Refining a nanobody against a DsrE family protein

The starting design is a 112-residue nanobody, modelled against a DsrE family protein from a Chloroflexota bacterium. It lies across a helix and the following strand near the target's C-terminus. All structures and binding effects here are model predictions, and none is an experimental finding.

Target sequence: MKDSILFLINSQPASPNAARAFESALTLRADGHPITLFLLQDAVLTGLKGEGSQAGMLMGHIQCKGISVYALGEDLAMRGFTQTNLRDGICIADYAQMVDLFETHTRVIGAL

Starting nanobody: EVQLVESGGGLVQAGGSLRLSCVASGITLDDSPNAWYRQPPGNERDWVATIFLSLTFYADSVKGRFTVSRDNAKNTLYLQMNSLEPEDTATYYCWDHSNRIWGQGTLVTVSS

Backbone model:
Amino acid sequence: MKDSILFLINSQPASPNAARAFESALTLRADGHPITLFLLQDAVLTGLKGEGSQAGMLMGHIQCKGISVYALGEDLAMRGFTQTNLRDGICIADYAQMVDLFETHTRVIGAL
Amino acid sequence: EVQLVESGGGLVQAGGSLRLSCVASGITLDDSPNAWYRQPPGNERDWVATIFLSLTFYADSVKGRFTVSRDNAKNTLYLQMNSLEPEDTATYYCWDHSNRIWGQGTLVTVSS
Repeated sequence: MKDSILFLINSQPASPNAARAFESALTLRADGHPITLFLLQDAVLTGLKGEGSQAGMLMGHIQCKGISVYALGEDLAMRGFTQTNLRDGICIADYAQMVDLFETHTRVIGAL
Repeated sequence: EVQLVESGGGLVQAGGSLRLSCVASGITLDDSPNAWYRQPPGNERDWVATIFLSLTFYADSVKGRFTVSRDNAKNTLYLQMNSLEPEDTATYYCWDHSNRIWGQGTLVTVSS
């Protein structure tokens, strides 16, 4: 059984680390790993509608491949954003839900 | 054998402080999410705090009062608990995600 992998992403969208992490997630998903992305800190900006960075442009591919995407609600709210600003299909989550994801994934990769 | 051993629990008055330790043997804590959970008498085990690399996360009920840290040289996870309240009374457990192992627990009793 392949590892389920949770990516914790905290890099702002223009960071090369963000794009690299998203590309790795796509590769591992193609290899058959269940993949989840959790966006926190500046990485929550990657989930906004119309984000023009390479990581933001990869988000559509991420969602099409069945990768679940969460954004930390506290970090969105602190930056002035709500669910209406996020791409459809990205879920707002709190810290308790993030910890539940730690428990349901066999590997955690981050912070990227 | 992989083992996590908690210590530092005891009886303390409300408003007091305690520092819990969790010493790991047979594994290295530096790349794994590590957490503190607590089980109040007669209740379910609740998440308290998590440390992963440079990131720390806290349950709302302890935020601002508790601090999780890790000393990689000593292979030890810590929980500094300040401004303790009777509601903090519980058995505290440490958790290592990579090996899916719990410690045996250390009892903290906070008297009013």

Residues are numbered sequentially along each chain, without an antibody numbering scheme. In the nanobody's CDR2, T50, F52, L55 and F57 meet a mostly hydrophobic surface, while P33 in CDR1 rests on the target's V108. The framework joins in: W47 lies against the target's Y95 and V99, and K63 forms a salt bridge with its E74. The nanobody's Y37 and W95 hydrogen bond to the target's E103, and H97 in CDR3 reaches the backbone nearby. Each step makes one swap in the nanobody and is judged against the incumbent, the best design so far.

What does P33->S do in CDR1, where the proline rests on the target's V108? Predicted affinity is much lower, and the starting design stays. The model cannot place this variant with confidence, so there are no new contacts to read. A hydroxyl may be unwelcome beside a nonpolar surface, or the loop may change shape.

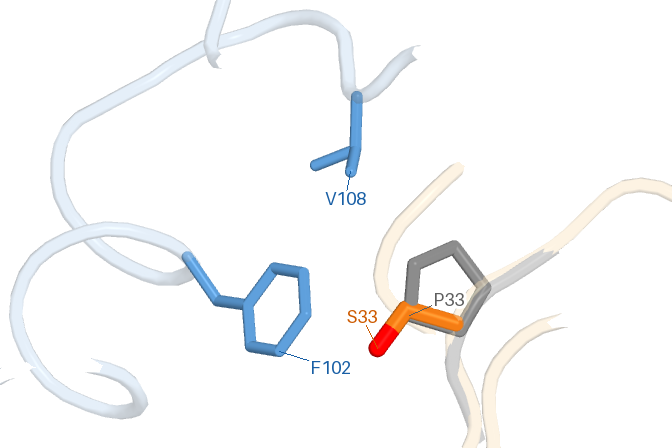
P33->S beside the target's F102 and V108, with the old side chain in gray, the new one in orange and target residues in blue. Each close-up shows one of several predicted models, with close polar atoms joined by dashes; some don't hold up in repeat predictions, and the text doesn't count them.

How does F52->W fare, given that this CDR2 phenylalanine covers the target's L8, V108, I109 and G110? The swap is predicted to be strongly deleterious and is dropped. No reliable binding arrangement emerges. Tryptophan is aromatic too, but its double ring is probably too bulky for the space.

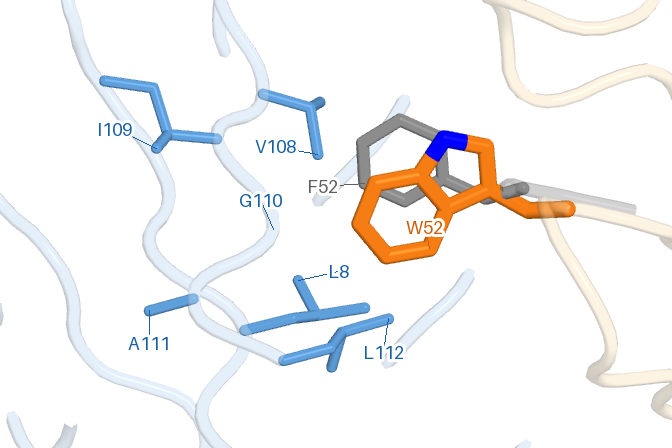
F52->W with the target's L8 and V108 through L112.

What about F57->V, which replaces a CDR2 ring lying against the target's L40, Y95 and M98? The predicted effect is neutral, and the incumbent holds. Valine keeps Y95 and M98 but misses L40. The nanobody's L53 picks up the target's G110 and its L55 moves from A111 to M98, while the W47 contact with Y95 and the K63 salt bridge disappear. The gains and losses may roughly cancel.

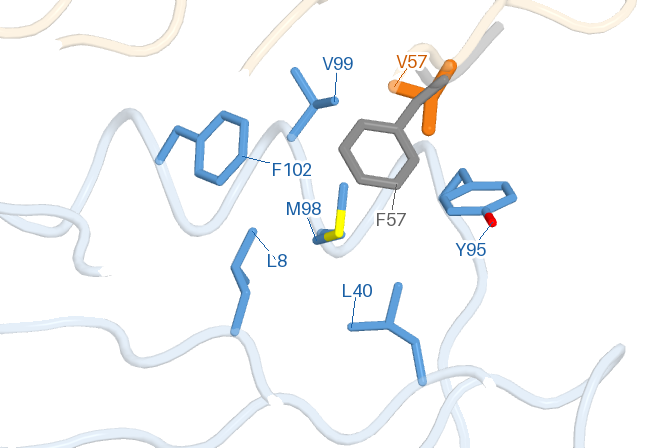
F57->V among the target's L8, L40, Y95, M98, V99 and F102.

Does L55->G matter, when this CDR2 leucine touches only the target's A111? The predicted effect is strongly negative, so leucine stays. The modelled complex becomes too uncertain to interpret. Glycine removes a nonpolar side chain and loosens the backbone, and either change could unsettle the loop that carries F52 and F57.

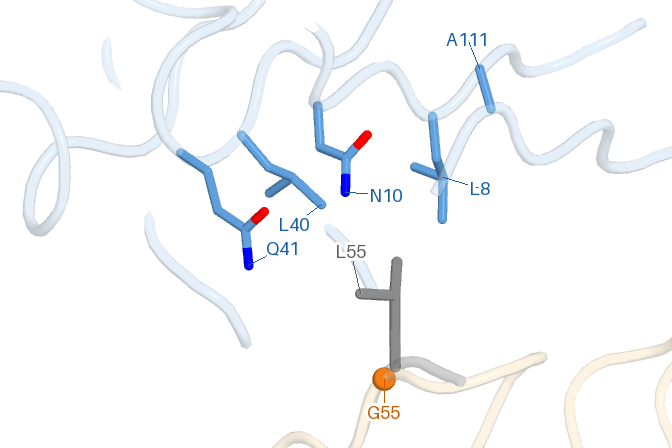
L55->G near the target's L8, N10, L40, Q41 and A111.

What comes of T50->M, at a CDR2 threonine that leans on the target's F102? Predicted affinity is higher, and this variant becomes the incumbent. Methionine touches V99 as well as F102. The nanobody's F52 also gains F102 and its L53 settles on G110 and L112, though L55 leaves A111 and H97 stops packing against F102. A longer, flexible, nonpolar side chain likely fills the space along the helix better than threonine does.

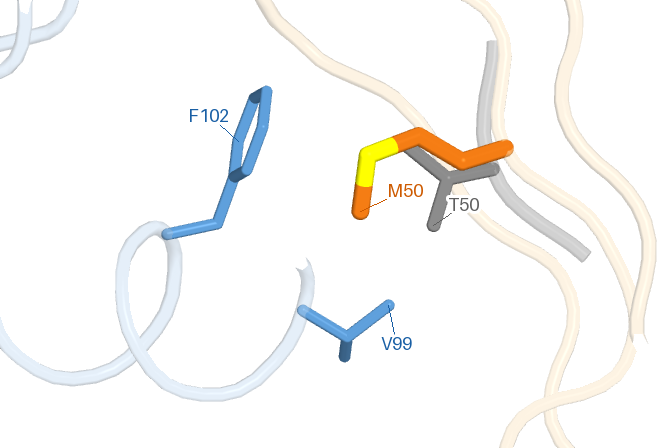
T50->M against the target's V99 and F102.

Does L53->I change anything, now that this CDR2 leucine sits on the target's G110 and L112? The swap is predicted to be neutral and is not kept. Isoleucine only grazes G110 and A111. The nanobody's F52 loses I109 and its L55 loses L112, while H97 regains F102. The exact packing at this end of the strand seems to matter little.

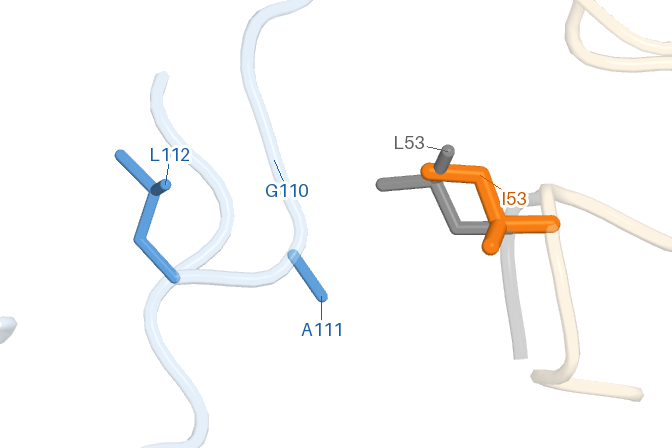
L53->I beside the target's G110, A111 and L112.

What happens with F57->Q, which puts an amide where the ring meets the target's L40, Y95 and M98? Predicted affinity is far lower, and the swap is rejected. Glutamine stays against Y95 and M98 and even hydrogen bonds to Y95, but L40 is lost. The nanobody's H97 regains F102, yet F52 loses it, L55 leaves L112, and D60 comes close to the target's like-charged E74. The new hydrogen bond apparently cannot pay for the disturbed packing and possible repulsion.

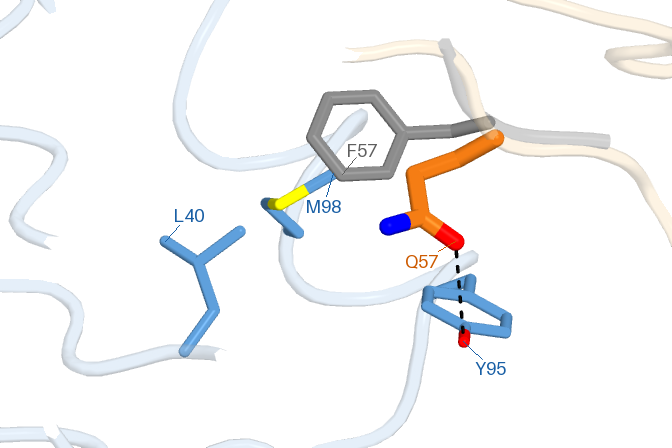
F57->Q with the target's L40, Y95 and M98.

And F57->L, a nonpolar replacement for the same ring on the target's L40, Y95 and M98? It is predicted to be strongly deleterious, so phenylalanine remains. Leucine holds Y95 and M98 without reaching L40, and the nanobody's F52 again comes off F102. Valine also missed L40 at no predicted cost, so that loss alone is no explanation. Valine was tried before M50 arrived, however, and the ring may matter more in the newer arrangement.

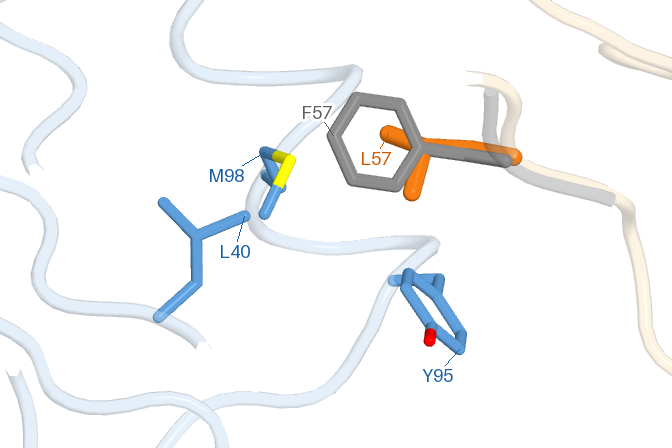
F57->L with the target's L40, Y95 and M98.

What does S54->T bring to a CDR2 position that just brushes the target's L112? Predicted affinity is essentially unchanged, and serine is retained. Threonine makes the same glancing contact, so its extra methyl group probably has little to press against.

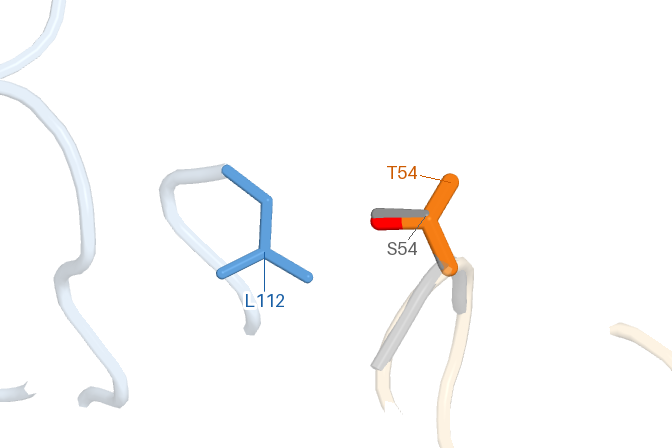
S54->T next to the target's L112.

How does H97->S play out in CDR3? The histidine hydrogen bonds to the backbone of the target's F102 and H105 and lies against T106, R107 and V108. The predicted effect is negative, and the incumbent stands. Serine makes no lasting contact with the target, although the nanobody's W95 gains packing on F102 and E103. The side chain is most likely too short to reach the backbone.

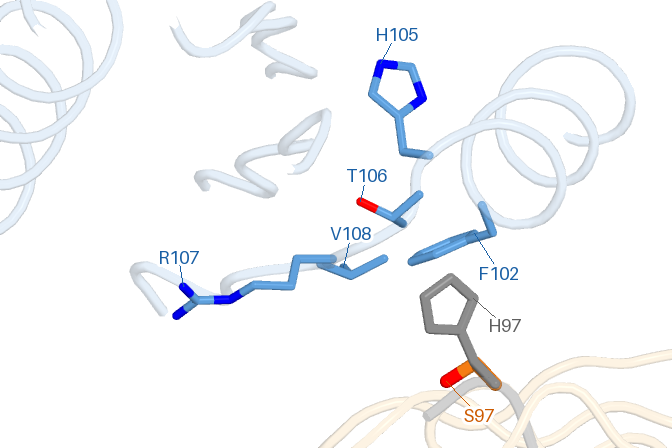
H97->S facing the target's F102 and H105 through V108.

What if F57->K sets a charge in place of the ring that touches the target's L40, Y95 and M98? Predicted affinity is much lower, and the swap is discarded. The model finds no trustworthy placement for the nanobody. A plausible cause is the cost of taking a charged amine out of water and into a largely hydrophobic patch.

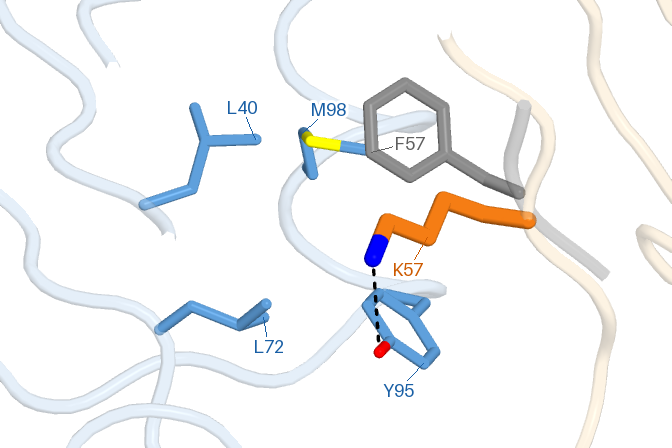
F57->K near the target's L40, L72, Y95 and M98.

Where does F52->H lead, with the phenylalanine now spanning the target's L8, F102, V108, I109 and G110? The predicted effect is strongly negative, so F52 stays. Histidine keeps V108 and hydrogen bonds to the G110 backbone but gives up the other packing. The nanobody's L53 and L55 also lose their hold on the end of the strand. Together with the tryptophan result, this suggests a site that needs both phenylalanine's size and its nonpolar character.

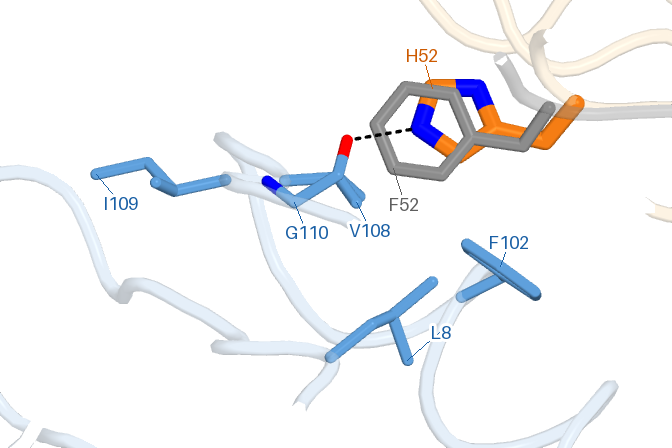
F52->H among the target's L8, F102, V108, I109 and G110.

What does H97->Q do to the histidine's hydrogen bonds with the target's F102 and H105 backbone, and to its packing on T106, R107 and V108? The swap is predicted to be beneficial, and it joins M50 in the new incumbent. Glutamine preserves the hydrogen bonds while packing only on V108. The nanobody's Y37 now presses on E103, and its W95 on F102 and E103. A flexible amide may reach the same backbone while letting its aromatic neighbors settle closer.

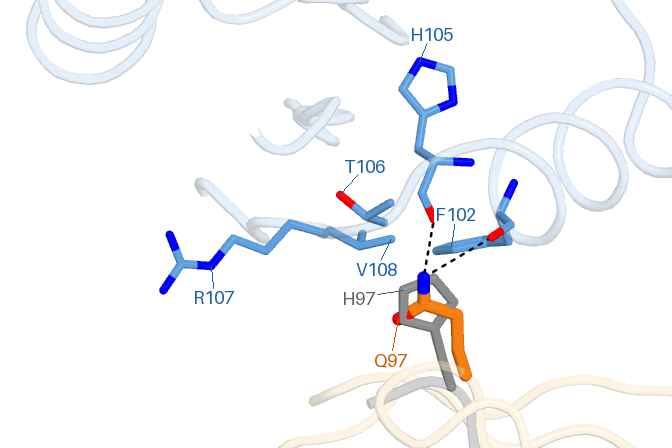
H97->Q facing the target's F102 and H105 through V108.

With Q97 in place, how does L53->I fare at the leucine resting on the target's G110 and L112? The predicted effect is again neutral, and leucine is kept. Isoleucine makes only faint contact with G110. The same result in both backgrounds suggests that this position tolerates either shape.

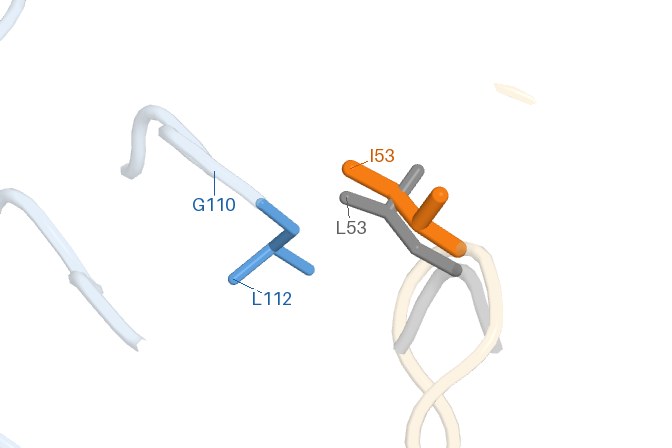
L53->I beside the target's G110 and L112.

What follows from Q97->N, which shortens the amide that bonds to the target's F102 and H105 backbone and touches V108? Predicted affinity is lower, so glutamine remains. Asparagine merely skims F102, E103 and V108, the hydrogen bonds are gone, and the nanobody's W95 loses its packing on F102 and E103. As with serine, reach looks like the problem: the chemical group is the same, but it sits one carbon short.

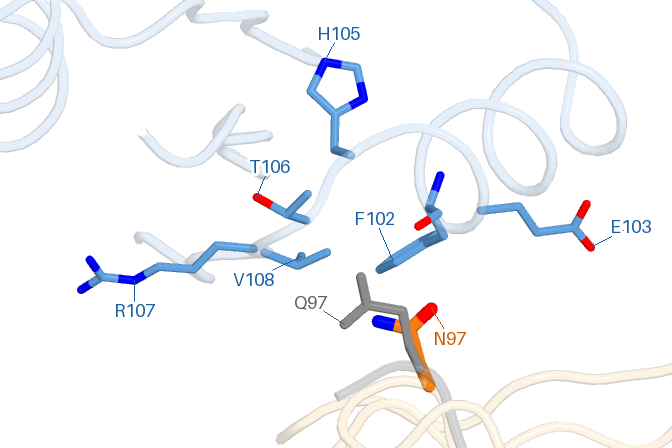
Q97->N with the target's F102, E103 and H105 through V108.

How about R100->F, at a CDR3 arginine that hydrogen bonds to the backbone of the target's E103 and H105? This swap is predicted to be neutral and is not carried forward. Phenylalanine lies against E103 and T106 instead. Its packing may be worth about as much as the hydrogen bonds it replaces.

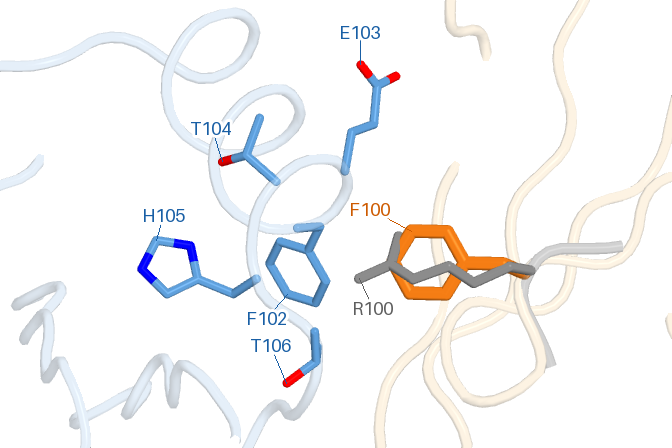
R100->F alongside the target's F102 through T106.

What does P33->A do, with the CDR1 proline now touching the target's F102 and V108? The predicted effect is positive, and the variant takes over as incumbent. Alanine retains only F102, so the contacts do not explain the gain. It may relax the loop while keeping the position nonpolar, which serine would not. Serine was tried before M50 and Q97, though, so the comparison is imperfect.

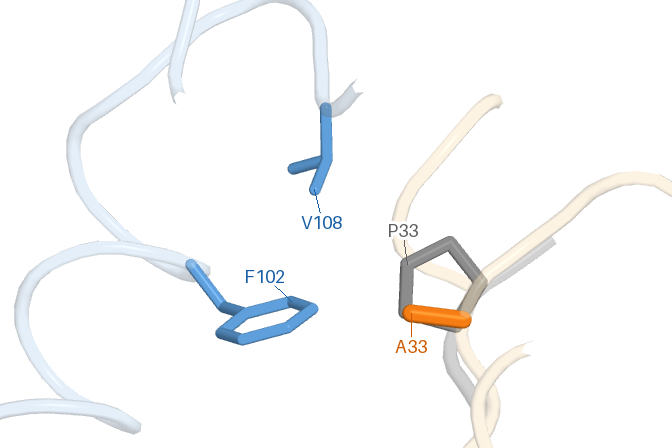
P33->A beside the target's F102 and V108.

And what of Q97->R, a longer, charged replacement for the glutamine on the target's F102 and H105 backbone and V108? It is predicted to be deleterious, and glutamine stays. Arginine keeps the hydrogen bonds, adds one to the T106 backbone, and packs on F102, R107 and V108. The nanobody's W47 gains A96, but its Y37 loses packing on E103, F52 on I109 and L53 on G110. The larger side chain may push the interface out of alignment, and its charge sits near the target's R107.

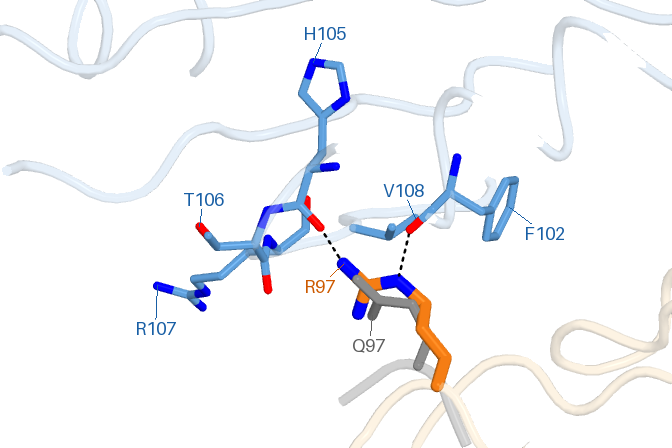
Q97->R facing the target's F102 and H105 through V108.

The best design overall is P33->A + T50->M + H97->Q. Its predicted affinity is much higher than that of the start, and its interface is modelled with confidence.

Final nanobody: EVQLVESGGGLVQAGGSLRLSCVASGITLDDSANAWYRQPPGNERDWVAMIFLSLTFYADSVKGRFTVSRDNAKNTLYLQMNSLEPEDTATYYCWDQSNRIWGQGTLVTVSS

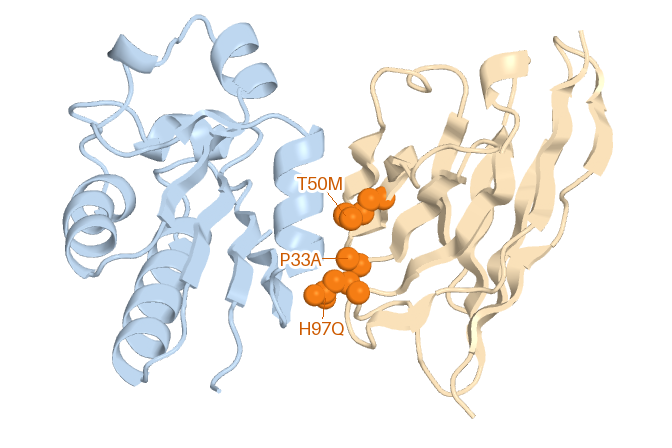
The whole final complex, with the target in pale blue, the nanobody in pale orange and the side chains that differ from the start as orange spheres.

The predictions favor a binder that covers this target's hydrophobic surface with closely fitted side chains. That means phenylalanine at nanobody position 52 over the target's L8, F102 and V108 through G110, methionine at 50 on V99 and F102, and, alongside that methionine, phenylalanine at 57 on L8, L40, Y95 and M98. Alanine suits position 33, and leucine is worth keeping at 55. Position 97 does best with glutamine, a neutral side chain long enough to hydrogen bond to the F102 and H105 backbone. The nanobody's Y37, W47, K63 and W95 also contact the target but were never varied, while positions 53, 54 and 100 tolerate the swaps tried.

The predictions disfavor polar or charged groups at 52 and 57, extra bulk at 52, leucine at 57, glycine at 55, serine at 33, and either short side chains or arginine at 97. On this surface, an added hydrogen bond is not predicted to help when it comes at the expense of the surrounding packing.